# Side-chain replacements in a minibinder for VP2588

The target is the UPF0149 protein VP2588, or possibly one domain of it. Its site is mostly helical, with flanking loops, and mixes acidic, polar and hydrophobic side chains.

Target sequence: MSEITLPEYQSIAAELQSASLAVTPAELHGLLVGMLSGGLAINDQTWQPILFDYTNDGMGWPTTALAFAQTVFKVTANELTGSSMELSLLLPDESGEEGLFALADSLSDFVNHFISGLGLAGIALNNASDDAKEALADLEEIAKLGIDEDDDFGEQAQLLEQVIEHVKACVLTIHAEFGARPESSESKPTIH

The starting minibinder, 63 residues long: SREIREALPTLYEVERQHREMERRRASGEIDDEDGQILEYQFFMRFLALRRHLLRFFFEAKRQ

Predicted starting complex, target first:
């Protein structure tokens, strides 16, 4: 089977705007990854009514916008359950100083919606491992980070690249703790 | 900021090593089971290094 990847950020953004949906691609992706990481089964279609309630007052999405969301869900579910430990985030790919601000803001939006998705899936934090608790604490602090216009943009860009990769690692840690297992598989590159 | 600059070269070297491991995996020099073990080891190394890098920011924001 050929690998599929996330759709282009701008393609999804344009479709969400055309459908008058008040959600960005980063927010959409965060919510879906959060539900999956919190225990939603890969074949559980209830994420769609939840998405409709969260974004459109319970009304369904137009066909093309929903198709994008379904592709994002499938790609993400495959990445979360795969052995590669690779996770793509749906973030803007703009260059320059304005692009840096947009990227940082979108990362914060992703993280905040990821946390919301975990809540919608109903995770039980009190009994979580120290690793999962630390990952969530890191995410909560990362959501507050922003670009300081008075500091060196080159350094902040380098740091933001590392922050993005750390977000992926935190998500994978939390998914390993709370995510649904697709089948009984005993071999492990996954985190336990 | 100085601590960030000092930590980045180590991260970049581990990133280079990870890319080399992935090339060897793709060429068949590393079988799938060994590749999975190595990938987990890289994951844990990156987690530790990046968390160390970010603690400077988290502490600075609390000050």
């Amino acid at each position: 089977m050929s690998e599929i990847t996330l759709p282009e950020y701008q393609s999804i953004a344009a479709e969400l705007q055309s459908a008058s949906l008040a959600v960005t691609p980063a927010e959409l992706h965060g919510l879906l990854v959060g539900m999956l990481s919190g225990g939603l089964a890969i074949n559980d279609q209830t994420w769609q009514p939840i998405l409709f309630d969260y974004t459109n007052d319970g009304m369904g999405w137009p066909t093309t916008a929903l198709a994008f969301a379904q592709t994002v869900f499938k790609v993400t579910a495959n990445e979360l359950t795969g052995s590669s430990m690779e996770l793509s985030l749906l973030l803007p790919d703009e260059s320059g100083e304005e692009g840096l601000f947009a990227l940082a803001d979108s990362l914060s939006d992703f993280v905040n919606h990821f946390i919301s998705g975990l809540g919608l899936a109903g995770i039980a934090l009190n009994n979580a491992s120290d690793d999962a608790k630390e990952a969530l604490a890191d995410l909560e602090e990362i959501a507050k980070l922003g670009i300081d216009e008075d500091d060196d943009f080159g350094e902040q860009a380098q740091l933001l690249e590392q922050v993005i990769e750390h977000v992926k690692a935190c998500v994978l840690t939390i998914h390993a703790e709370f995510g649904a297992r697709p089948e009984s598989s005993e071999s492990k590159p996954t985190i336990h | 900021s100085r601590e960030i600059r000092e930590a980045l070269p180590t991260l970049y070297e581990v990133e280079r090593q990870h890319r080399e491991m992935e090339r060897r995996r793709a060429s068949g020099e590393i079988d799938d089971e060994d590749g999975q073990i190595l990938e987990y080891q890289f994951f844990m190394r990156f987690l530790a290094l990046r968390r160390h890098l970010l603690r400077f920011f988290f502490e600075a924001k609390r000050q």

Every structure and effect on binding here is a computed estimate, not a measurement. Each mutant is made from, and compared with, the baseline, meaning the best design so far.

## Arginine in place of Leu11, asparagine in place of Glu15

Is this mutant an improvement? No, it is predicted to be a large step backward. In the baseline, both residues meet the target's Gln162, Leu11 by packing and Glu15 by a hydrogen bond. A bulky charge and a shorter side chain may disrupt that pairing, but the mutant cannot be placed reliably on the target.

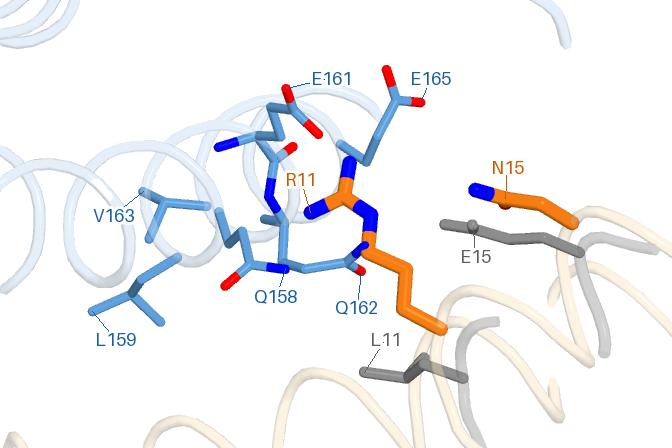
Arg11 and Asn15 overlaid on the baseline pose near target Gln162, with old side chains gray, new ones orange and target residues blue. In every panel, a dashed line is a polar contact in that particular model; the text counts only contacts that most of the models share.

## Histidine in place of Arg50, serine in place of Leu53

Might this pair be expected to alter binding? Yes, much poorer binding is expected. Arg50 hydrogen-bonds to target Gln162 and lies against Glu165 and His166, while Leu53 covers target Leu159 and Gln162. The shorter replacements probably cannot span this surface, and no dependable complex emerges.

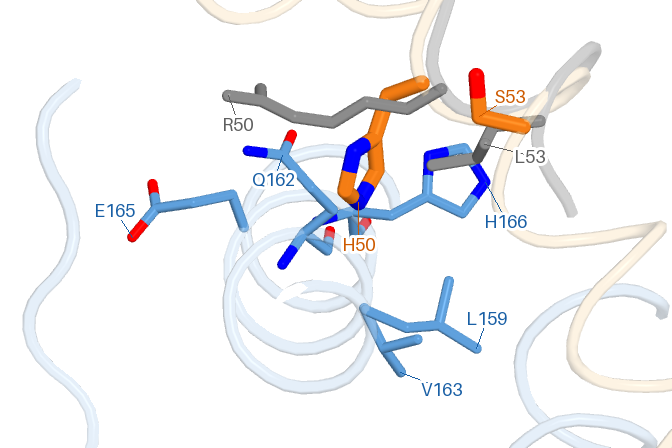
His50 and Ser53 overlaid on the baseline pose near target Leu159, Gln162 and His166.

## Asparagine in place of Arg50, histidine in place of Lys61

Does this mutant bind better or worse? Far worse, by prediction, and its placement is uncertain. Lys61 has no lasting target contact in the baseline, so suspicion falls on losing Arg50's reach and hydrogen bond, though neither replacement is tested alone.

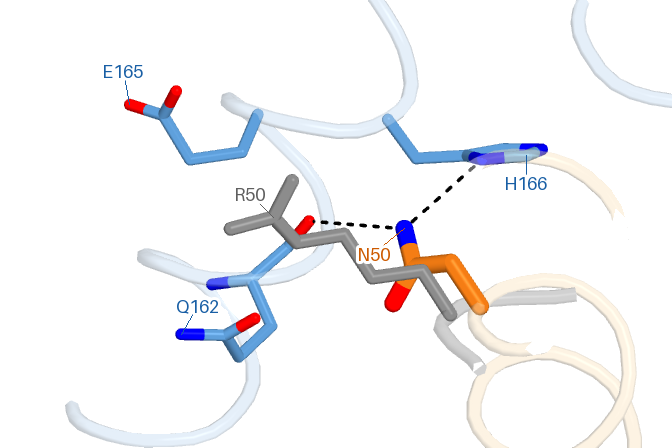
Asparagine in place of Arg50, with target Gln162, Glu165 and His166.

## Glutamine in place of Leu53

Does this mutant gain or lose affinity? It loses a great deal of predicted affinity. Leucine's fit against target Leu159 and Gln162 gives way to no clear binding arrangement. A polar amide presumably makes a poor partner for the target's leucine.

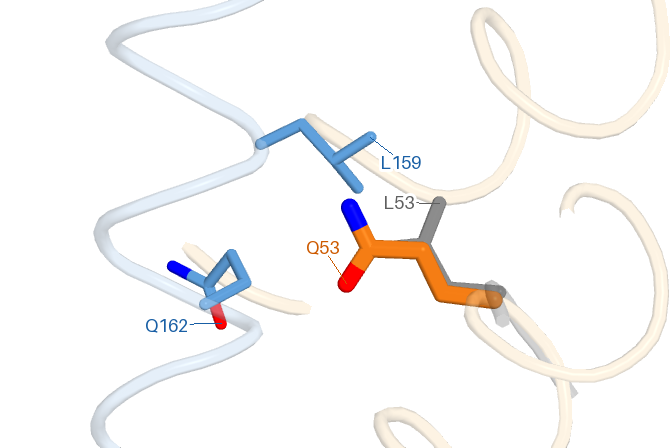
Gln53 overlaid on the baseline pose near target Leu159 and Gln162.

## Glutamine in place of Phe43

Would this replacement make the binder better? Probably not; it looks worse. Phe43 rests on a hydrophobic patch formed by target Met85, Ala169, Leu172 and Ile191. Glutamine holds none of these contacts steadily, suggesting that the patch needs a nonpolar partner.

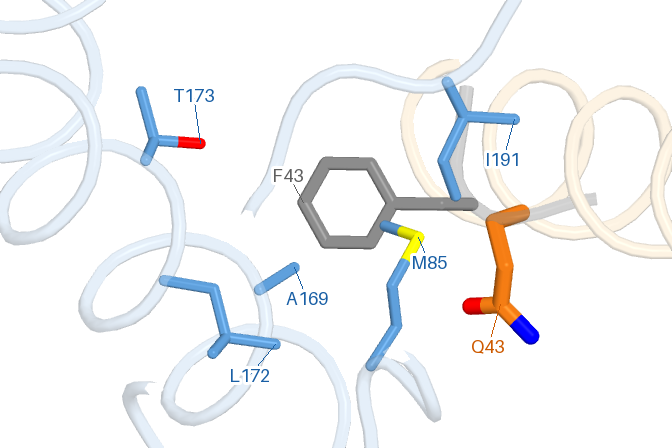
Glutamine in place of Phe43, with target Met85, Ala169, Leu172 and Ile191.

## Isoleucine in place of Phe43, arginine in place of Leu54

Does this pair improve on the baseline? No, the prediction is a major setback, with no trustworthy placement. Isoleucine may underfill Phe43's patch, while arginine brings a charge where Leu54 meets target His166. Either could be responsible.

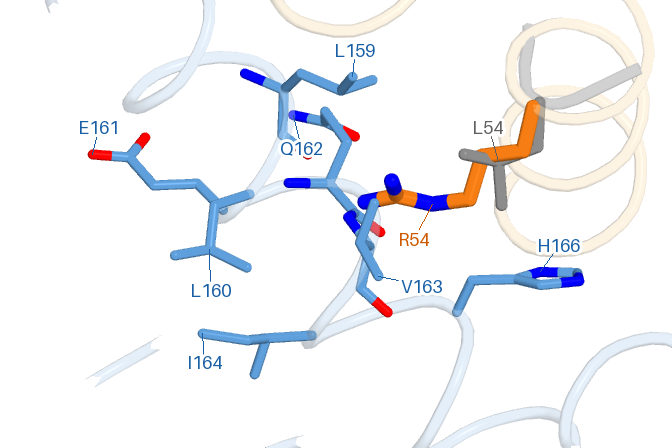
Arg54 overlaid on the baseline pose near target Gln162, Val163 and His166.

## Tryptophan in place of Phe43, methionine in place of Leu47

Should we expect stronger or poorer binding here? Poorer binding is expected. Trp43 keeps target Met85, Ala169 and Leu172 but loses Ile191, while Met47 engages target His166, which leucine only grazes. Elsewhere, binder Tyr40 loses its packing against target Met85, as does binder Arg51 against Glu134 and His166. The larger ring may shift the helix, though methionine could contribute.

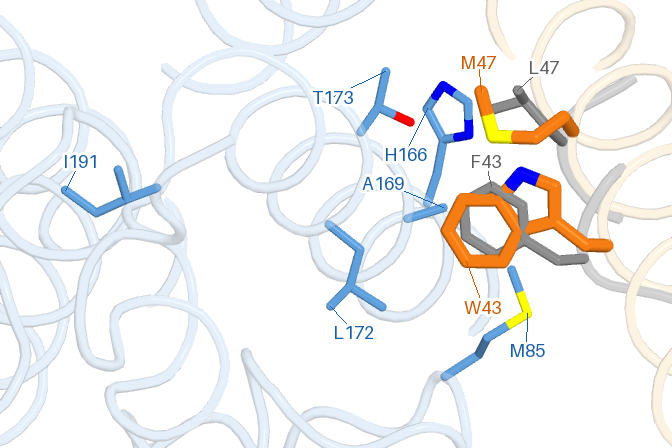
Trp43 and Met47 replacements, with target Met85, His166, Leu172 and Ile191.

## Arginine in place of Glu39

Does this leave binding better or worse? Better, by prediction, and the mutant becomes the baseline. Glu39 touches target Ser84 and Met85 but sits near the similarly charged Glu86. Arginine removes that likely repulsion, stays against Ser84 and hydrogen-bonds to the backbone of target Ser83, as binder Gln36 now does too. These gains apparently outweigh lost packing between binder Arg51 and target Glu134.

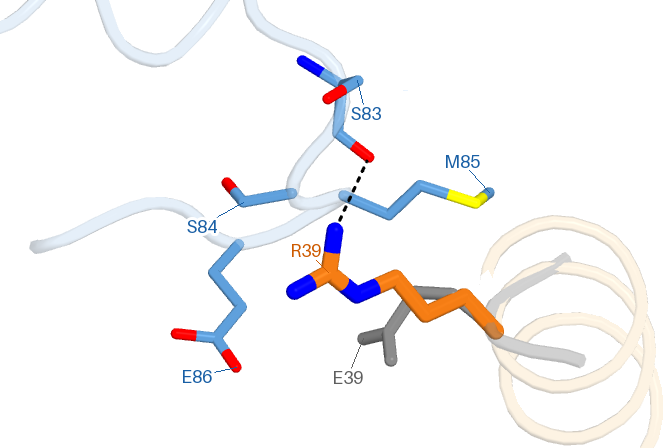
Arginine in place of Glu39, with target Ser83, Ser84, Met85 and Glu86.

## Isoleucines in place of Phe57 and Phe58

Is affinity gained or lost? The mutant gains predicted affinity, and both replacements carry forward. Ile57 retains target Leu145 and Leu159, whereas Ile58 keeps Glu141 but gives up Ile142 and Leu145. Binder Leu54 moves from target His166 to Asp138 and Ile142, binder Leu8 reaches Leu159, and binder Arg62 loses its salt bridge to Glu141. Smaller side chains may let the helices settle more snugly.

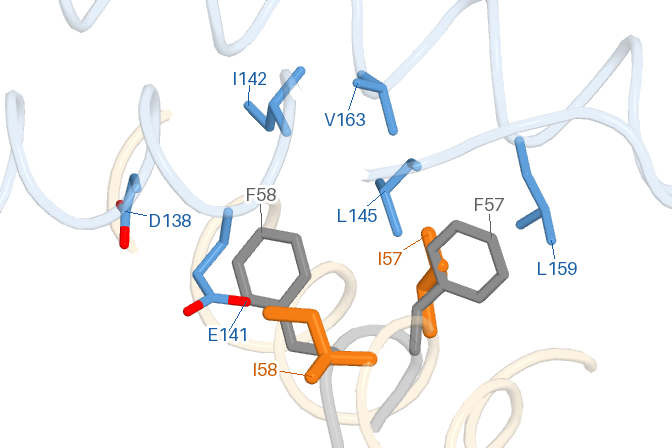
Ile57 and Ile58 replacements, with target Glu141, Ile142, Leu145 and Leu159.

## Leucine in place of Arg39

Would leucine make the binder better? Probably not; it looks far worse and finds no convincing position on the target. It cannot reproduce arginine's hydrogen bond to the target's Ser83 backbone. Glutamate also lacks that bond yet supports a complex, so this position may more generally prefer a polar side chain.

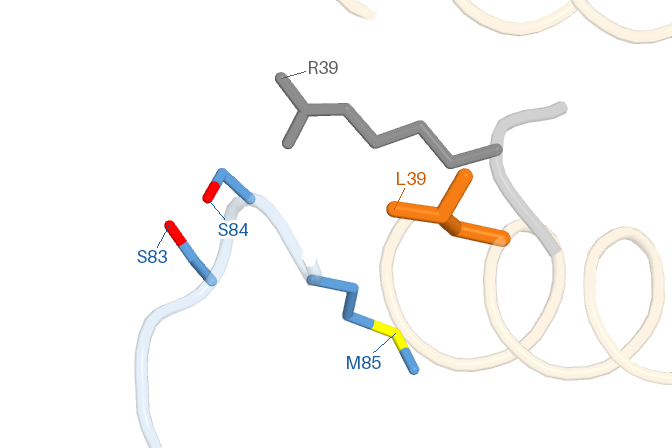
Leucine in place of Arg39, with target Ser83, Ser84 and Met85.

## Proline in place of Leu8, glutamine in place of Glu15

Is this mutant an advance? No, predicted binding falls sharply, and the complex is poorly defined. In the baseline, Leu8 contacts target Leu159 and Glu15 hydrogen-bonds to target Gln162. Proline probably distorts the first helix, although glutamine's share is unknown.

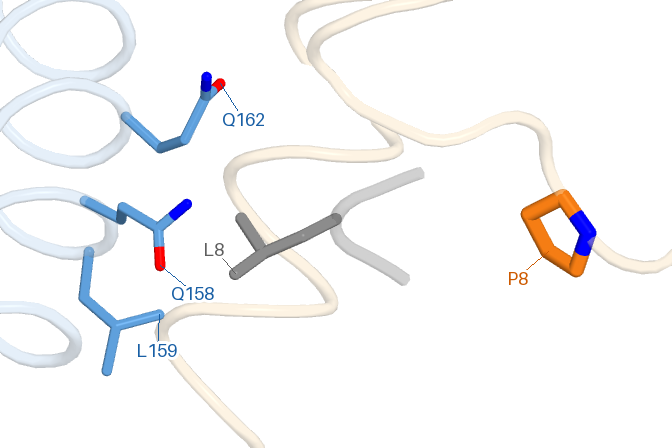
Pro8 overlaid on the baseline pose near target Gln158, Leu159 and Gln162.

## Glutamine in place of Tyr12

Might this replacement change binding? Yes, much weaker binding is expected, with no reliable placement. Tyr12 hydrogen-bonds to target Gln158. Glutamine can form such bonds too, but may lack the ring's helpful shape and rigidity.

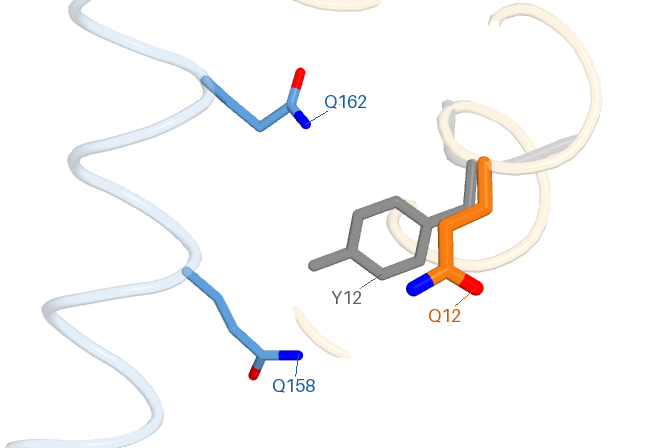
Gln12 overlaid on the baseline pose near target Gln158 and Gln162.

## Phenylalanine in place of Leu47, lysine in place of Arg51

Is binding better or worse with this pair? Neither; predicted binding is about equal, so the baseline stays. Phe47 presses against target His166, Ala169 and Cys170, where leucine only brushes the first two. Lys51 preserves the salt bridges to target Glu134 and Asp138 and adds packing against Glu134. The extra contact brings no evident net benefit.

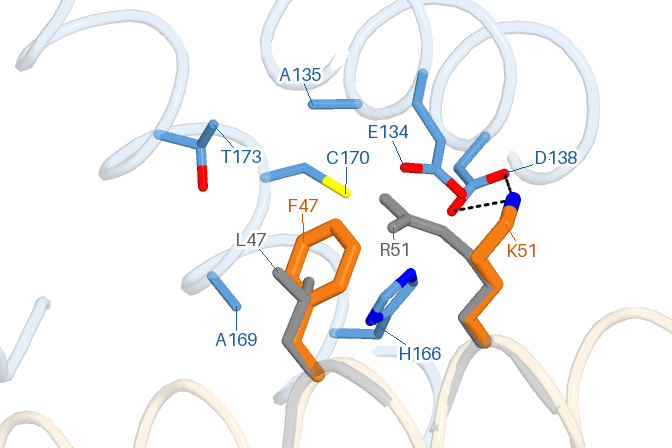
Phe47 and Lys51 replacements, with target Glu134, Asp138, His166, Ala169 and Cys170.

## Isoleucine in place of Leu11, leucine in place of Phe46

Does affinity rise or fall? It is predicted to rise, and both replacements join the baseline. Ile11 only skims target Gln162, which Leu11 rests against, and neither residue at position 46 steadily touches the target. These local contacts do not explain the gain. It may be indirect, since target Glu134 gains packing from binder Arg51 and a salt bridge from Arg55.

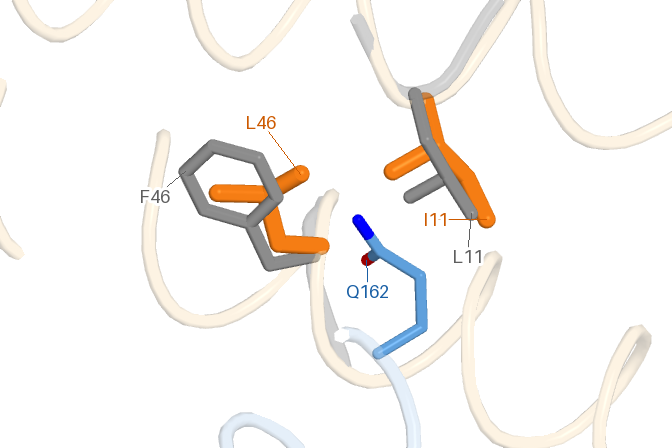
Ile11 and Leu46 replacements, with target Gln162.

## Histidine in place of Tyr12, tyrosine in place of His18

Would this exchange make the binder better? Probably not; it looks unchanged and is not kept. His12 loses tyrosine's hydrogen bond to target Gln158, only grazing it and Gln162. Position 18, previously without a steady partner, now hydrogen-bonds to target Glu86, but binder Glu22 also comes near that negative charge. Gains and losses may cancel.

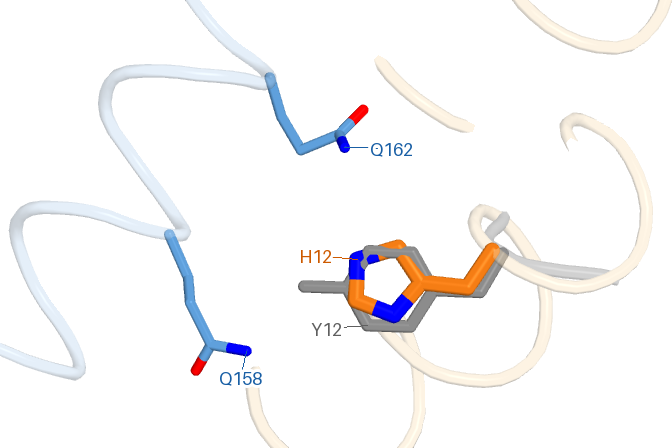
Histidine in place of Tyr12, with target Gln158 and Gln162.

## Asparagine in place of Glu15, lysine in place of His18

Is this mutant an improvement? No, it is predicted to be on par, and the baseline stands. Asn15 drops the hydrogen bond to target Gln162, while Lys18 adds a possibly compensating salt bridge to target Glu86. Tolerance of Asn15 here hints that Arg11 drives the first mutant's loss, though the backgrounds differ.

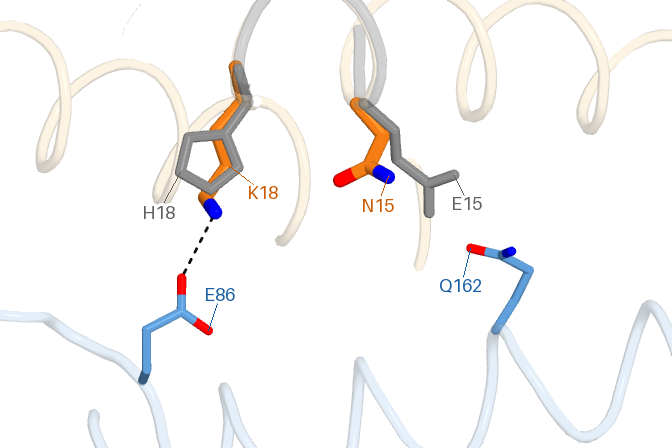
Asn15 and Lys18 replacements, with target Glu86 and Gln162.

## The resulting design and the target's preferences

The best design carries Ile11, Arg39, Leu46, Ile57 and Ile58, and is predicted to bind far better than the start.

Its sequence: SREIREALPTIYEVERQHREMERRRASGEIDDEDGQILRYQFFMRLLALRRHLLRFIIEAKRQ

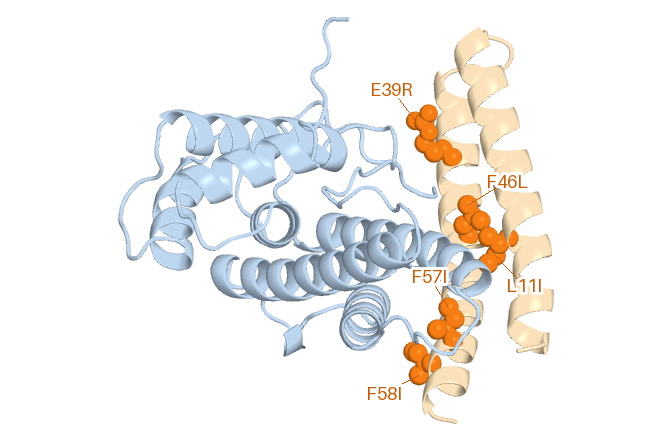
The whole final complex, with the target pale blue, the binder pale orange and side chains that differ from the start as orange spheres.

The predictions favor a binder whose second helix carries most of the interface. Phe43 suits the hydrophobic patch around target Met85 and Leu172, and Leu53 suits target Leu159. Further along that helix, the favored combination is Leu54 with isoleucines at 57 and 58, which as a pair outperform phenylalanines.

Among polar contacts, the predictions favor arginine at 39 beside the target's Ser83 loop, the long Arg50 reaching target Gln162, and positive charges at 51 and 55 facing the acidic patch around target Glu134. The first helix contributes Leu8 and a hydrogen-bonding ring at 12, and Ile11 helps when paired with Leu46.

They argue against glutamine at 12, 43 or 53, and against glutamate or leucine at 39. On the weaker evidence of paired replacements, they also discourage proline at 8, arginine at 11 or 54, tryptophan or isoleucine at 43, and a shorter side chain at 50.